Target, a tail assembly chaperone from Microbacteriaceae: MSETPTAVQALQIKAKSRPALVVEYDGTEYTLPGRVPPEIMTIQAQNKKPKNPAKDVQEQWQRDLGVATMDKFLELVVPEDLRAAVDLEDLETVFEHWAEHVGLGESKDSKN

Starting binder, a nanobody: QVQLQESGGGLVQPGGSLRLSCAASGTVSLSLTVGWYRQAPGKERELVASIIVNIFTDYAESVEGRFTISRDNVKNTLYLQMNSLKPEDTAMYYCRDLRTDSWGQGTQVTVSS

This is the structural model for those sequences.
């Protein structure tokens, strides 16, 4: 006999997130979330590597994947006032530190 | 333009290992998208491994499982750990910063008994 609970016993899941990251840019502090938006986690699946690509196609895919990632970072992670202030090179620096902070793209430590 | 210098190549027996390094010049950082390429005699230069936007890794099928790309942003250095080397891995290896389209001068890897 199946024990089919009709109760809506919710699975209790507490989100695991890091503290927010504080970034000081040009004298102003900004706060970035300590979790990765789902849209960023799916970017590689949405930008699949072409099969047997010619060299220029492979390189364009690498650039497109990078642009897609930074666009989502700007859209979903970067506060609007920081977005208006930051230039591209500084944005890449902010992303690098944020990604490390939230554990995104953890490379296995293969040095040593 | 970032200036790149590879090191760590050499002569090694099949099954051996080498670790390649690519140092960027002191005040200019490697970009978020970087990679290792190789060129064997008589062949076109091919991608071996890349880190894309600092978080995604991509490997040529022929090296997957044997090579590991990594980077150390504090040392401003890109690495390629090459294990289980085969004679067909013999090539000049180059690092490349894909944002600036900058290349190193290359380091030779020779796998021979």
């Amino acid at each position: 006999m199946s024990e089919t609970p009709t109760a809506v016993q919710a699975l209790q899941i507490k989100a695991k997130s890091r503290p927010a990251l504080v970034v000081e840019y040009d004298g102003t502090e900004y706060t970035l979330p300590g979790r990765v938006p789902p849209e960023i986690m799916t970017i590689q699946a949405q930008n699949k590597k072409p099969k047997n690509p010619a060299k220029d196609v492979q390189e364009q895919w690498q650039r497109d994947l990078g642009v897609a990632t930074m666009d989502k970072f700007l859209e979903l992670v970067v506060p609007e006032d920081l977005r208006a202030a930051v230039d591209l090179e500084d944005l890449e620096t902010v992303f690098e530190h944020w990604a490390e902070h939230v554990g995104l793209g953890e490379s296995k430590d293969s040095k040593n | 333009q970032v200036q790149l210098q590879e090191s760590g190549g050499g002569l090694v027996q099949p099954g051996g290992s080498l670790r390649l390094s690519c140092a960027a010049s002191g005040t200019v950082s490697l970009s978020l998208t970087v990679g290792w390429y190789r060129q064997a005699p008589g062949k076109e230069r091919e991608l071996v491994a890349s880190i894309i936007v600092n978080i995604f890794t991509d490997y040529a099928e022929s090296v997957e499982g044997r090579f590991t790309i990594s980077r150390d942003n504090v040392k401003n250095t890109l690495y390629l750990q090459m294990n289980s080397l085969k004679p067909e891995d013999t090539a000049m290896y180059y690092c490349r910063d894909l944002r600036t389209d900058s290349w190193g001068q290359g380091t030779q890897v020779t796998v021979s008994s």

The site is mostly helical, with nonpolar side chains such as Trp61, Leu65 and Phe95 lying among charged and polar ones. The binder meets it mainly through CDR2, with help from CDR1, CDR3 and the framework. Numbering runs sequentially along each chain and follows no antibody scheme. All structures and outcomes here are computed predictions, unverified by experiment. Each variant is compared with the parent sequence, the best design up to that point.

Isoleucine in place of the binder's Val53, in CDR2, leaves predicted affinity about level. The longer side chain still rests against the target's Gly66, Thr69 and Phe95 but loses Met70. The swap is not kept.

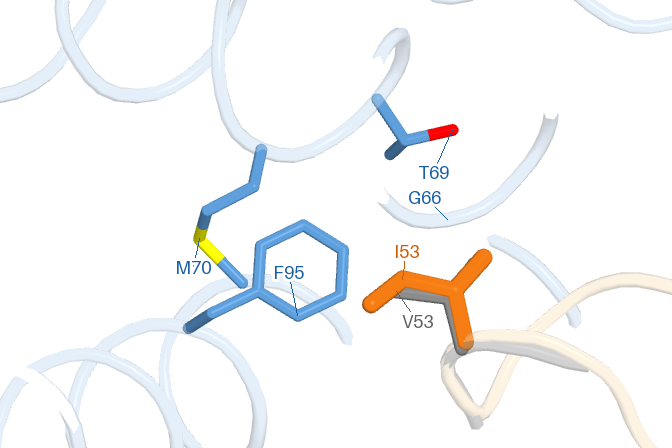
Isoleucine in place of Val53 near target Gly66, Thr69, Met70 and Phe95, with the old side chain gray, the new one orange and the target blue. Each close-up shows one of several predicted models, with close polar atoms joined by dashes; a bond that most other predictions lack is treated as absent in the text.

With lysine in place of Leu32 in CDR1 and serine in place of Val53, computed binding goes down. Lys32 forms a salt bridge to target Glu92, but the small, polar Ser53 only grazes the patch valine covered, and framework Asn73 loses target Glu96. The new charge pair apparently cannot offset these losses.

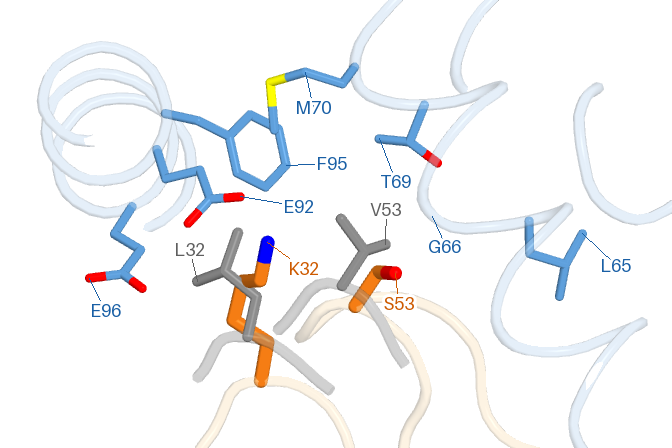
Lysine at 32 and serine at 53, with target Gly66, Glu92 and Phe95.

Glutamines in place of both Ile52 and Tyr59, in CDR2, rank far worse. The model cannot place this variant reliably. In the parent, Ile52 lies against target Trp61, Gln62 and Leu65, while Tyr59 only brushes target Lys49. A polar amide may suit that largely nonpolar patch poorly, though neither swap is tested alone.

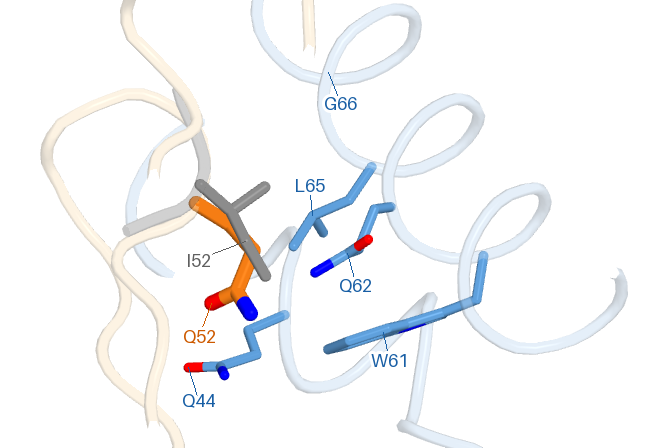
Glutamine in place of Ile52, with target Trp61, Gln62 and Leu65.

Leucine in place of Ile52, with arginine in place of Tyr59, is expected to give a far weaker binder. Again no dependable pose emerges. Leucine is as nonpolar as isoleucine, so its different branching may matter, or the fault may lie with a positive charge near target Lys49.

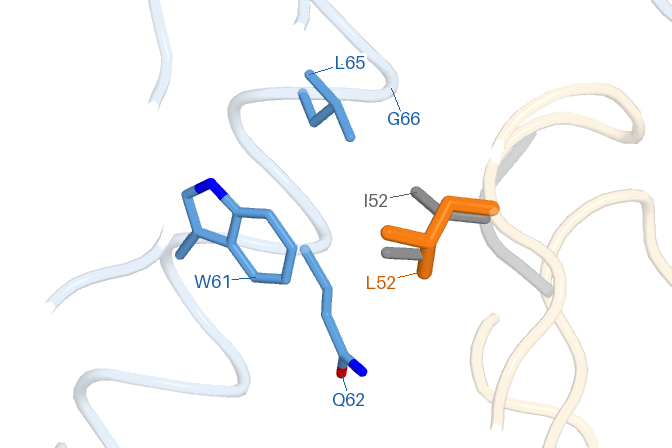
Leucine in place of Ile52, with target Trp61, Gln62 and Leu65.

Predicted affinity falls sharply with glutamine in place of Val53 and alanine in place of Phe56, also in CDR2. The binding arrangement becomes uncertain. The swaps remove a ring that covered target Gln44 and Leu65 and put a polar group where valine met target Phe95, plausibly stripping away too much nonpolar contact.

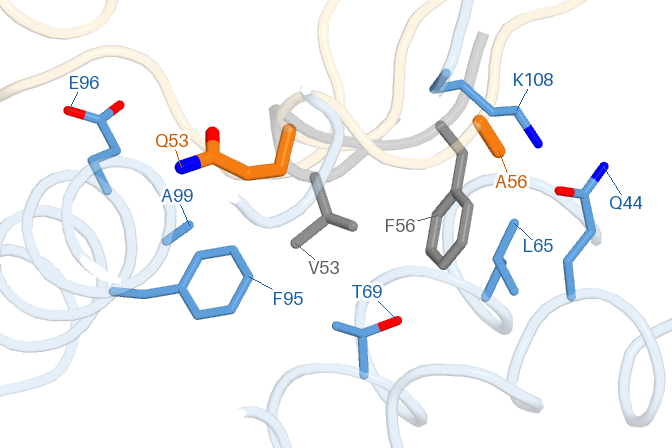
Glutamine at 53 and alanine at 56, with target Gln44, Leu65, Thr69 and Phe95.

Threonine in place of Val53, with phenylalanine in place of Tyr59, is predicted to diminish binding. Thr53 hydrogen-bonds to target Thr69 but gives up Met70 and Phe95. The binder shifts, and Phe59 reaches target Asp109 and Ser110. Despite these additions, the result fits a preference for a nonpolar residue at 53.

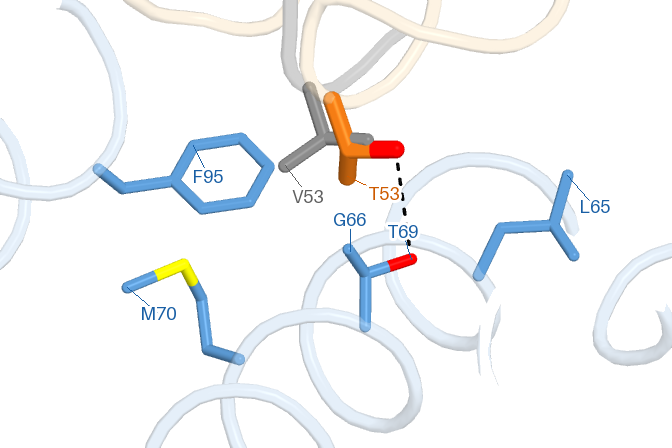
Threonine in place of Val53, with target Gly66, Thr69, Met70 and Phe95.

Isoleucine in place of Val53, together with proline in place of Arg99 in CDR3, ranks better. Ile53 makes the same contacts as when tried alone, to little effect, which points to the proline or the combination. Pro99 gives up arginine's salt bridge to target Glu92 and has no lasting partner, but neighboring Leu98 now meets target Glu59. Proline may favor a useful loop shape. This variant becomes the parent sequence.

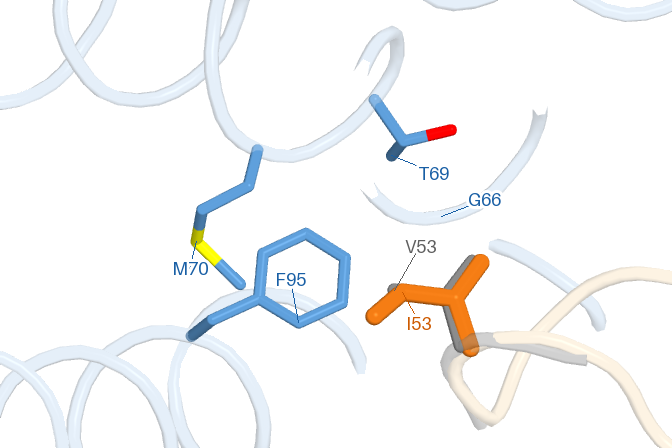
Isoleucine in place of Val53, with target Gly66, Thr69, Met70 and Phe95.

Computed binding hardly moves with valine in place of Ile52 and threonine in place of Asn54, both in CDR2. The shorter Val52 keeps target Gln62 and Leu65 but loses Trp61. Thr54 reaches target Phe95, whereas asparagine only skimmed Glu96. Gain and loss may cancel, and the parent stands.

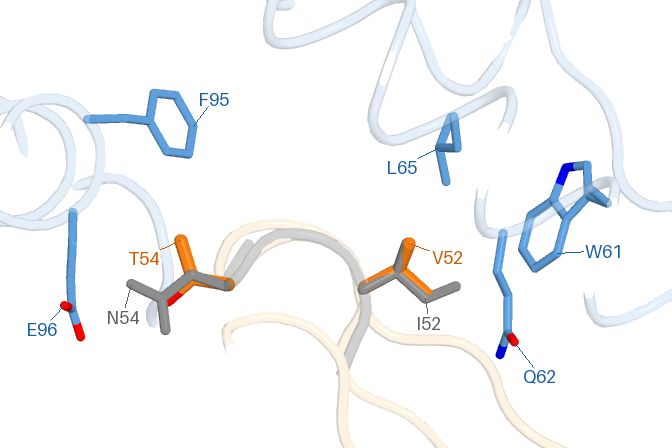
Valine at 52 and threonine at 54, with target Trp61, Leu65 and Phe95.

Methionine in place of Leu32 and serine in place of Thr33, both in CDR1, rank about level with the parent. Met32 spreads beyond target Glu92 to Phe95 and Glu96, but binder Asn73 loses its hydrogen bond to Glu96, and Ser33 drops threonine's faint contact with target Gln62. Neither swap is carried forward.

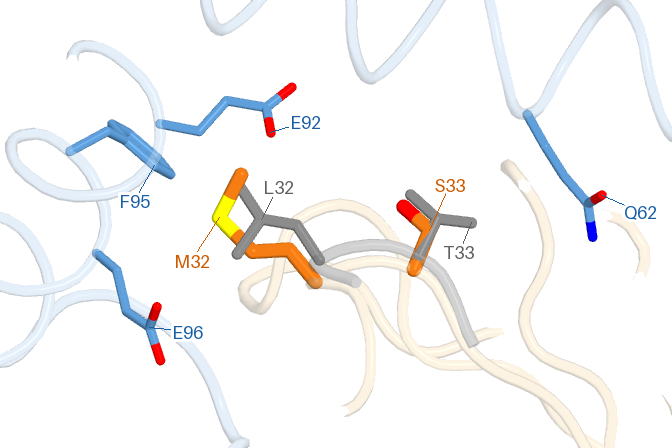
Methionine at 32 and serine at 33, with target Gln62, Glu92, Phe95 and Glu96.

Isoleucine in place of Asp58, in CDR2, is predicted to diminish binding greatly. The aspartate lay against target Trp61 and formed a salt bridge with Lys49, and this variant has no trustworthy pose. A hydrocarbon side chain cannot balance the lysine's charge, which likely explains the loss.

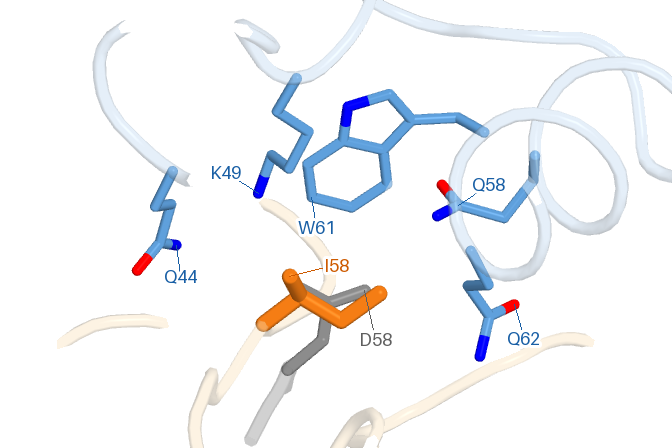
Isoleucine in place of Asp58, with target Lys49, Gln58, Trp61 and Gln62.

With threonine in place of Ser50, in CDR2, predicted affinity rises. The hydroxyl still hydrogen-bonds to target Gln62, and the added methyl group appears to fill space against that residue. Binder Asp58 gains its own hydrogen bond to Gln62 and framework Tyr37 gains one to target Glu59, although binder Leu98 loses contact with both. Thr50 joins the parent sequence.

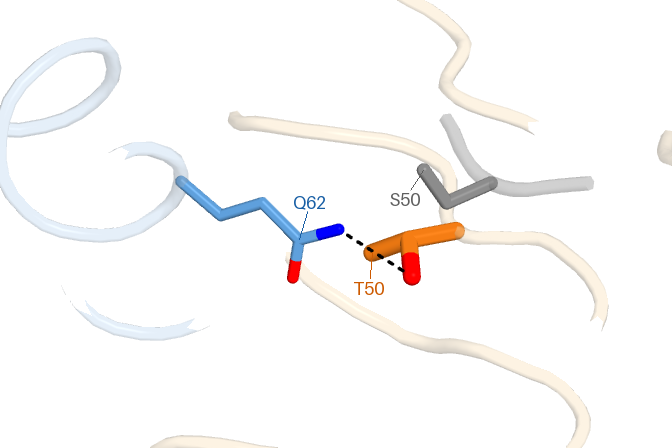
Threonine in place of Ser50, with target Gln62.

Lysine in place of Ile55 and glutamine in place of Phe56, both in CDR2, are expected to make a much weaker binder. The model finds no convincing placement. Ile55 sat against target Phe95, Leu104 and Gly105, and Phe56 against Ile43, Gln44 and Leu65. Charged and polar replacements are probably costly to bury on these mostly nonpolar surfaces.

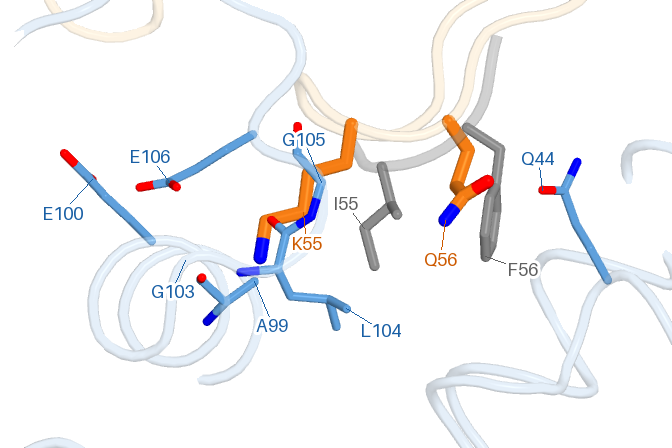
Lysine at 55 and glutamine at 56, laid onto the parent's pose, with target Gln44, Leu104 and Gly105.

Glycine in place of Asn54, with tyrosine in place of Phe56, is predicted to boost binding. Tyr56 keeps a ring against target Gln44 and Leu65 and, while losing Ile43, adds a hydrogen bond to Thr69. The backbone of binder Tyr59 also bonds to target Lys49. Gly54 makes no steady contact but may ease the loop's turn, so the credit cannot be divided. Both swaps enter the parent sequence.

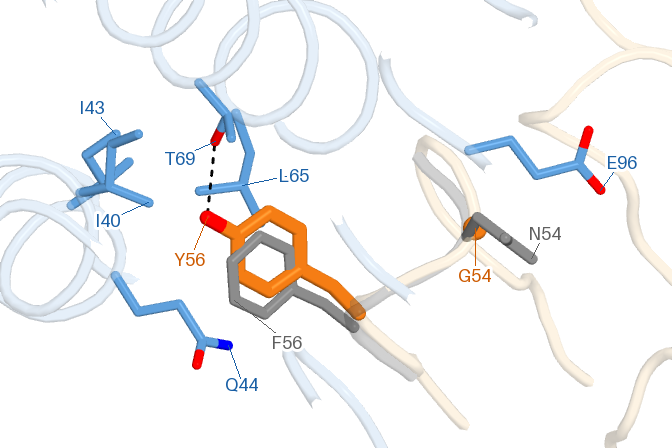
Glycine at 54 and tyrosine at 56, with target Gln44, Leu65, Thr69 and Glu96.

Lysine in place of Leu32, with serine in place of Thr50, ranks worse. Lys32 keeps leucine's contacts with target Glu92 and Glu96 and adds a salt bridge to the latter. Ser50 still hydrogen-bonds to target Gln62 but fits less closely, and binder Tyr37 and Asp58 lose hydrogen bonds. Undoing the earlier gain at 50 could account for the decline.

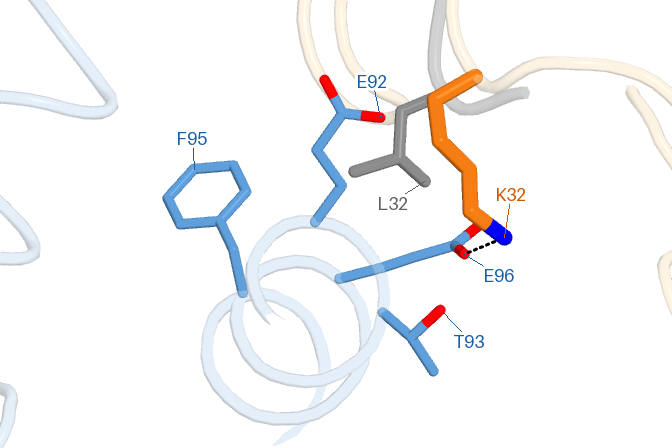
Lysine in place of Leu32, with target Glu92, Phe95 and Glu96.

Computed binding goes down steeply with isoleucine in place of Arg96, in CDR3. The salt bridge to target Glu59 disappears, and isoleucine finds no stable partner. The backbone hydrogen bond from framework Arg45 to target Lys55 also goes, as do some contacts with target Gln62, suggesting that the charge pair steadies this side of the interface.

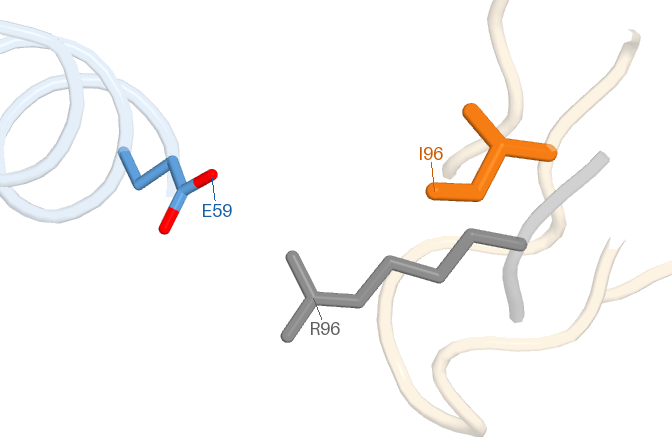
Isoleucine in place of Arg96, with target Glu59.

With asparagine in place of Asp58, predicted affinity falls. The similarly shaped amide stays against target Lys49 and Trp61, but the salt bridge to Lys49 becomes a hydrogen bond, and the bonds to target Gln58 and Gln62 are lost. Shape alone seems insufficient without the negative charge.

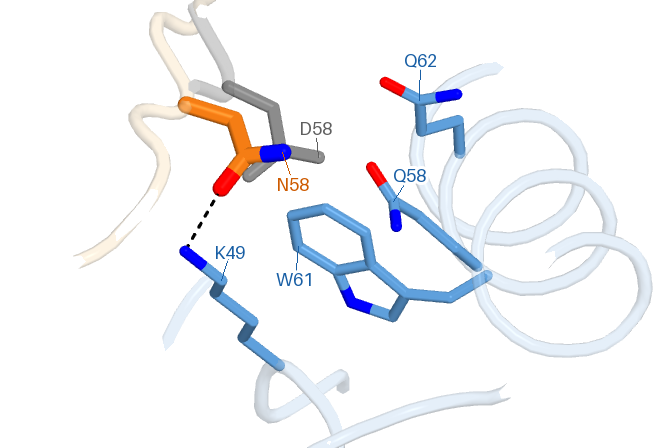
Asparagine in place of Asp58, with target Lys49, Gln58, Trp61 and Gln62.

Serine in place of Asp58 ranks far worse. It touches target Trp61 and hydrogen-bonds to Lys49, but lacks aspartate's salt bridge, its close fit against the lysine and its bonds to both glutamines. Binder Arg45 also loses target Lys55. Both charge and reach appear to count at 58.

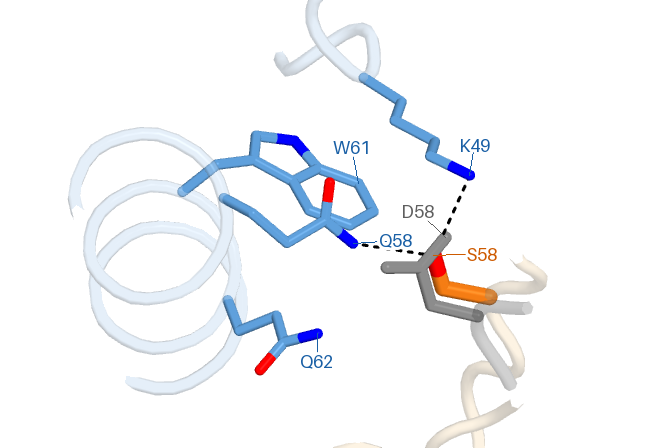
Serine in place of Asp58, with target Lys49, Gln58, Trp61 and Gln62.

The best design overall carries Thr50, Ile53, Gly54, Tyr56 and Pro99. It has a confidently modelled interface and is expected to be a far stronger binder than the starting nanobody.

Final sequence: QVQLQESGGGLVQPGGSLRLSCAASGTVSLSLTVGWYRQAPGKERELVATIIIGIYTDYAESVEGRFTISRDNVKNTLYLQMNSLKPEDTAMYYCRDLPTDSWGQGTQVTVSS

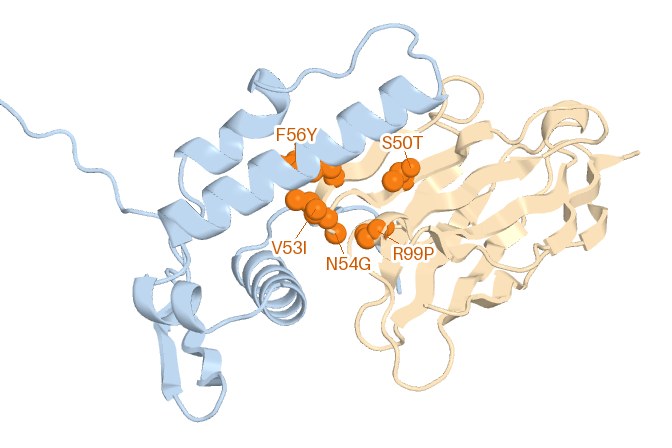
The whole final complex, with the target pale blue, the binder pale orange and the side chains that differ from the start as orange spheres.

Against this target, the predictions favor a nonpolar CDR2 core supported by two charge pairs. The clearest needs are aspartate at binder position 58, facing target Lys49, and arginine at 96, facing target Glu59. Threonine at 50 is preferred to serine against target Gln62. The core works best with isoleucine or valine at 52 and 53, isoleucine at 55 and an aromatic ring at 56, together covering target Trp61, Leu65, Thr69, Phe95 and Leu104. Tyrosine at 56, paired with glycine at 54, adds a hydrogen bond to target Thr69.

The predictions argue against removing the charge at 58 or 96 and, on the evidence of paired swaps, against replacing the core's nonpolar bulk with small, polar or charged side chains. Salt bridges to the target's Glu92 and Glu96 appear dispensable: neither variant with lysine at 32 improves, and the best design has proline in place of Arg99.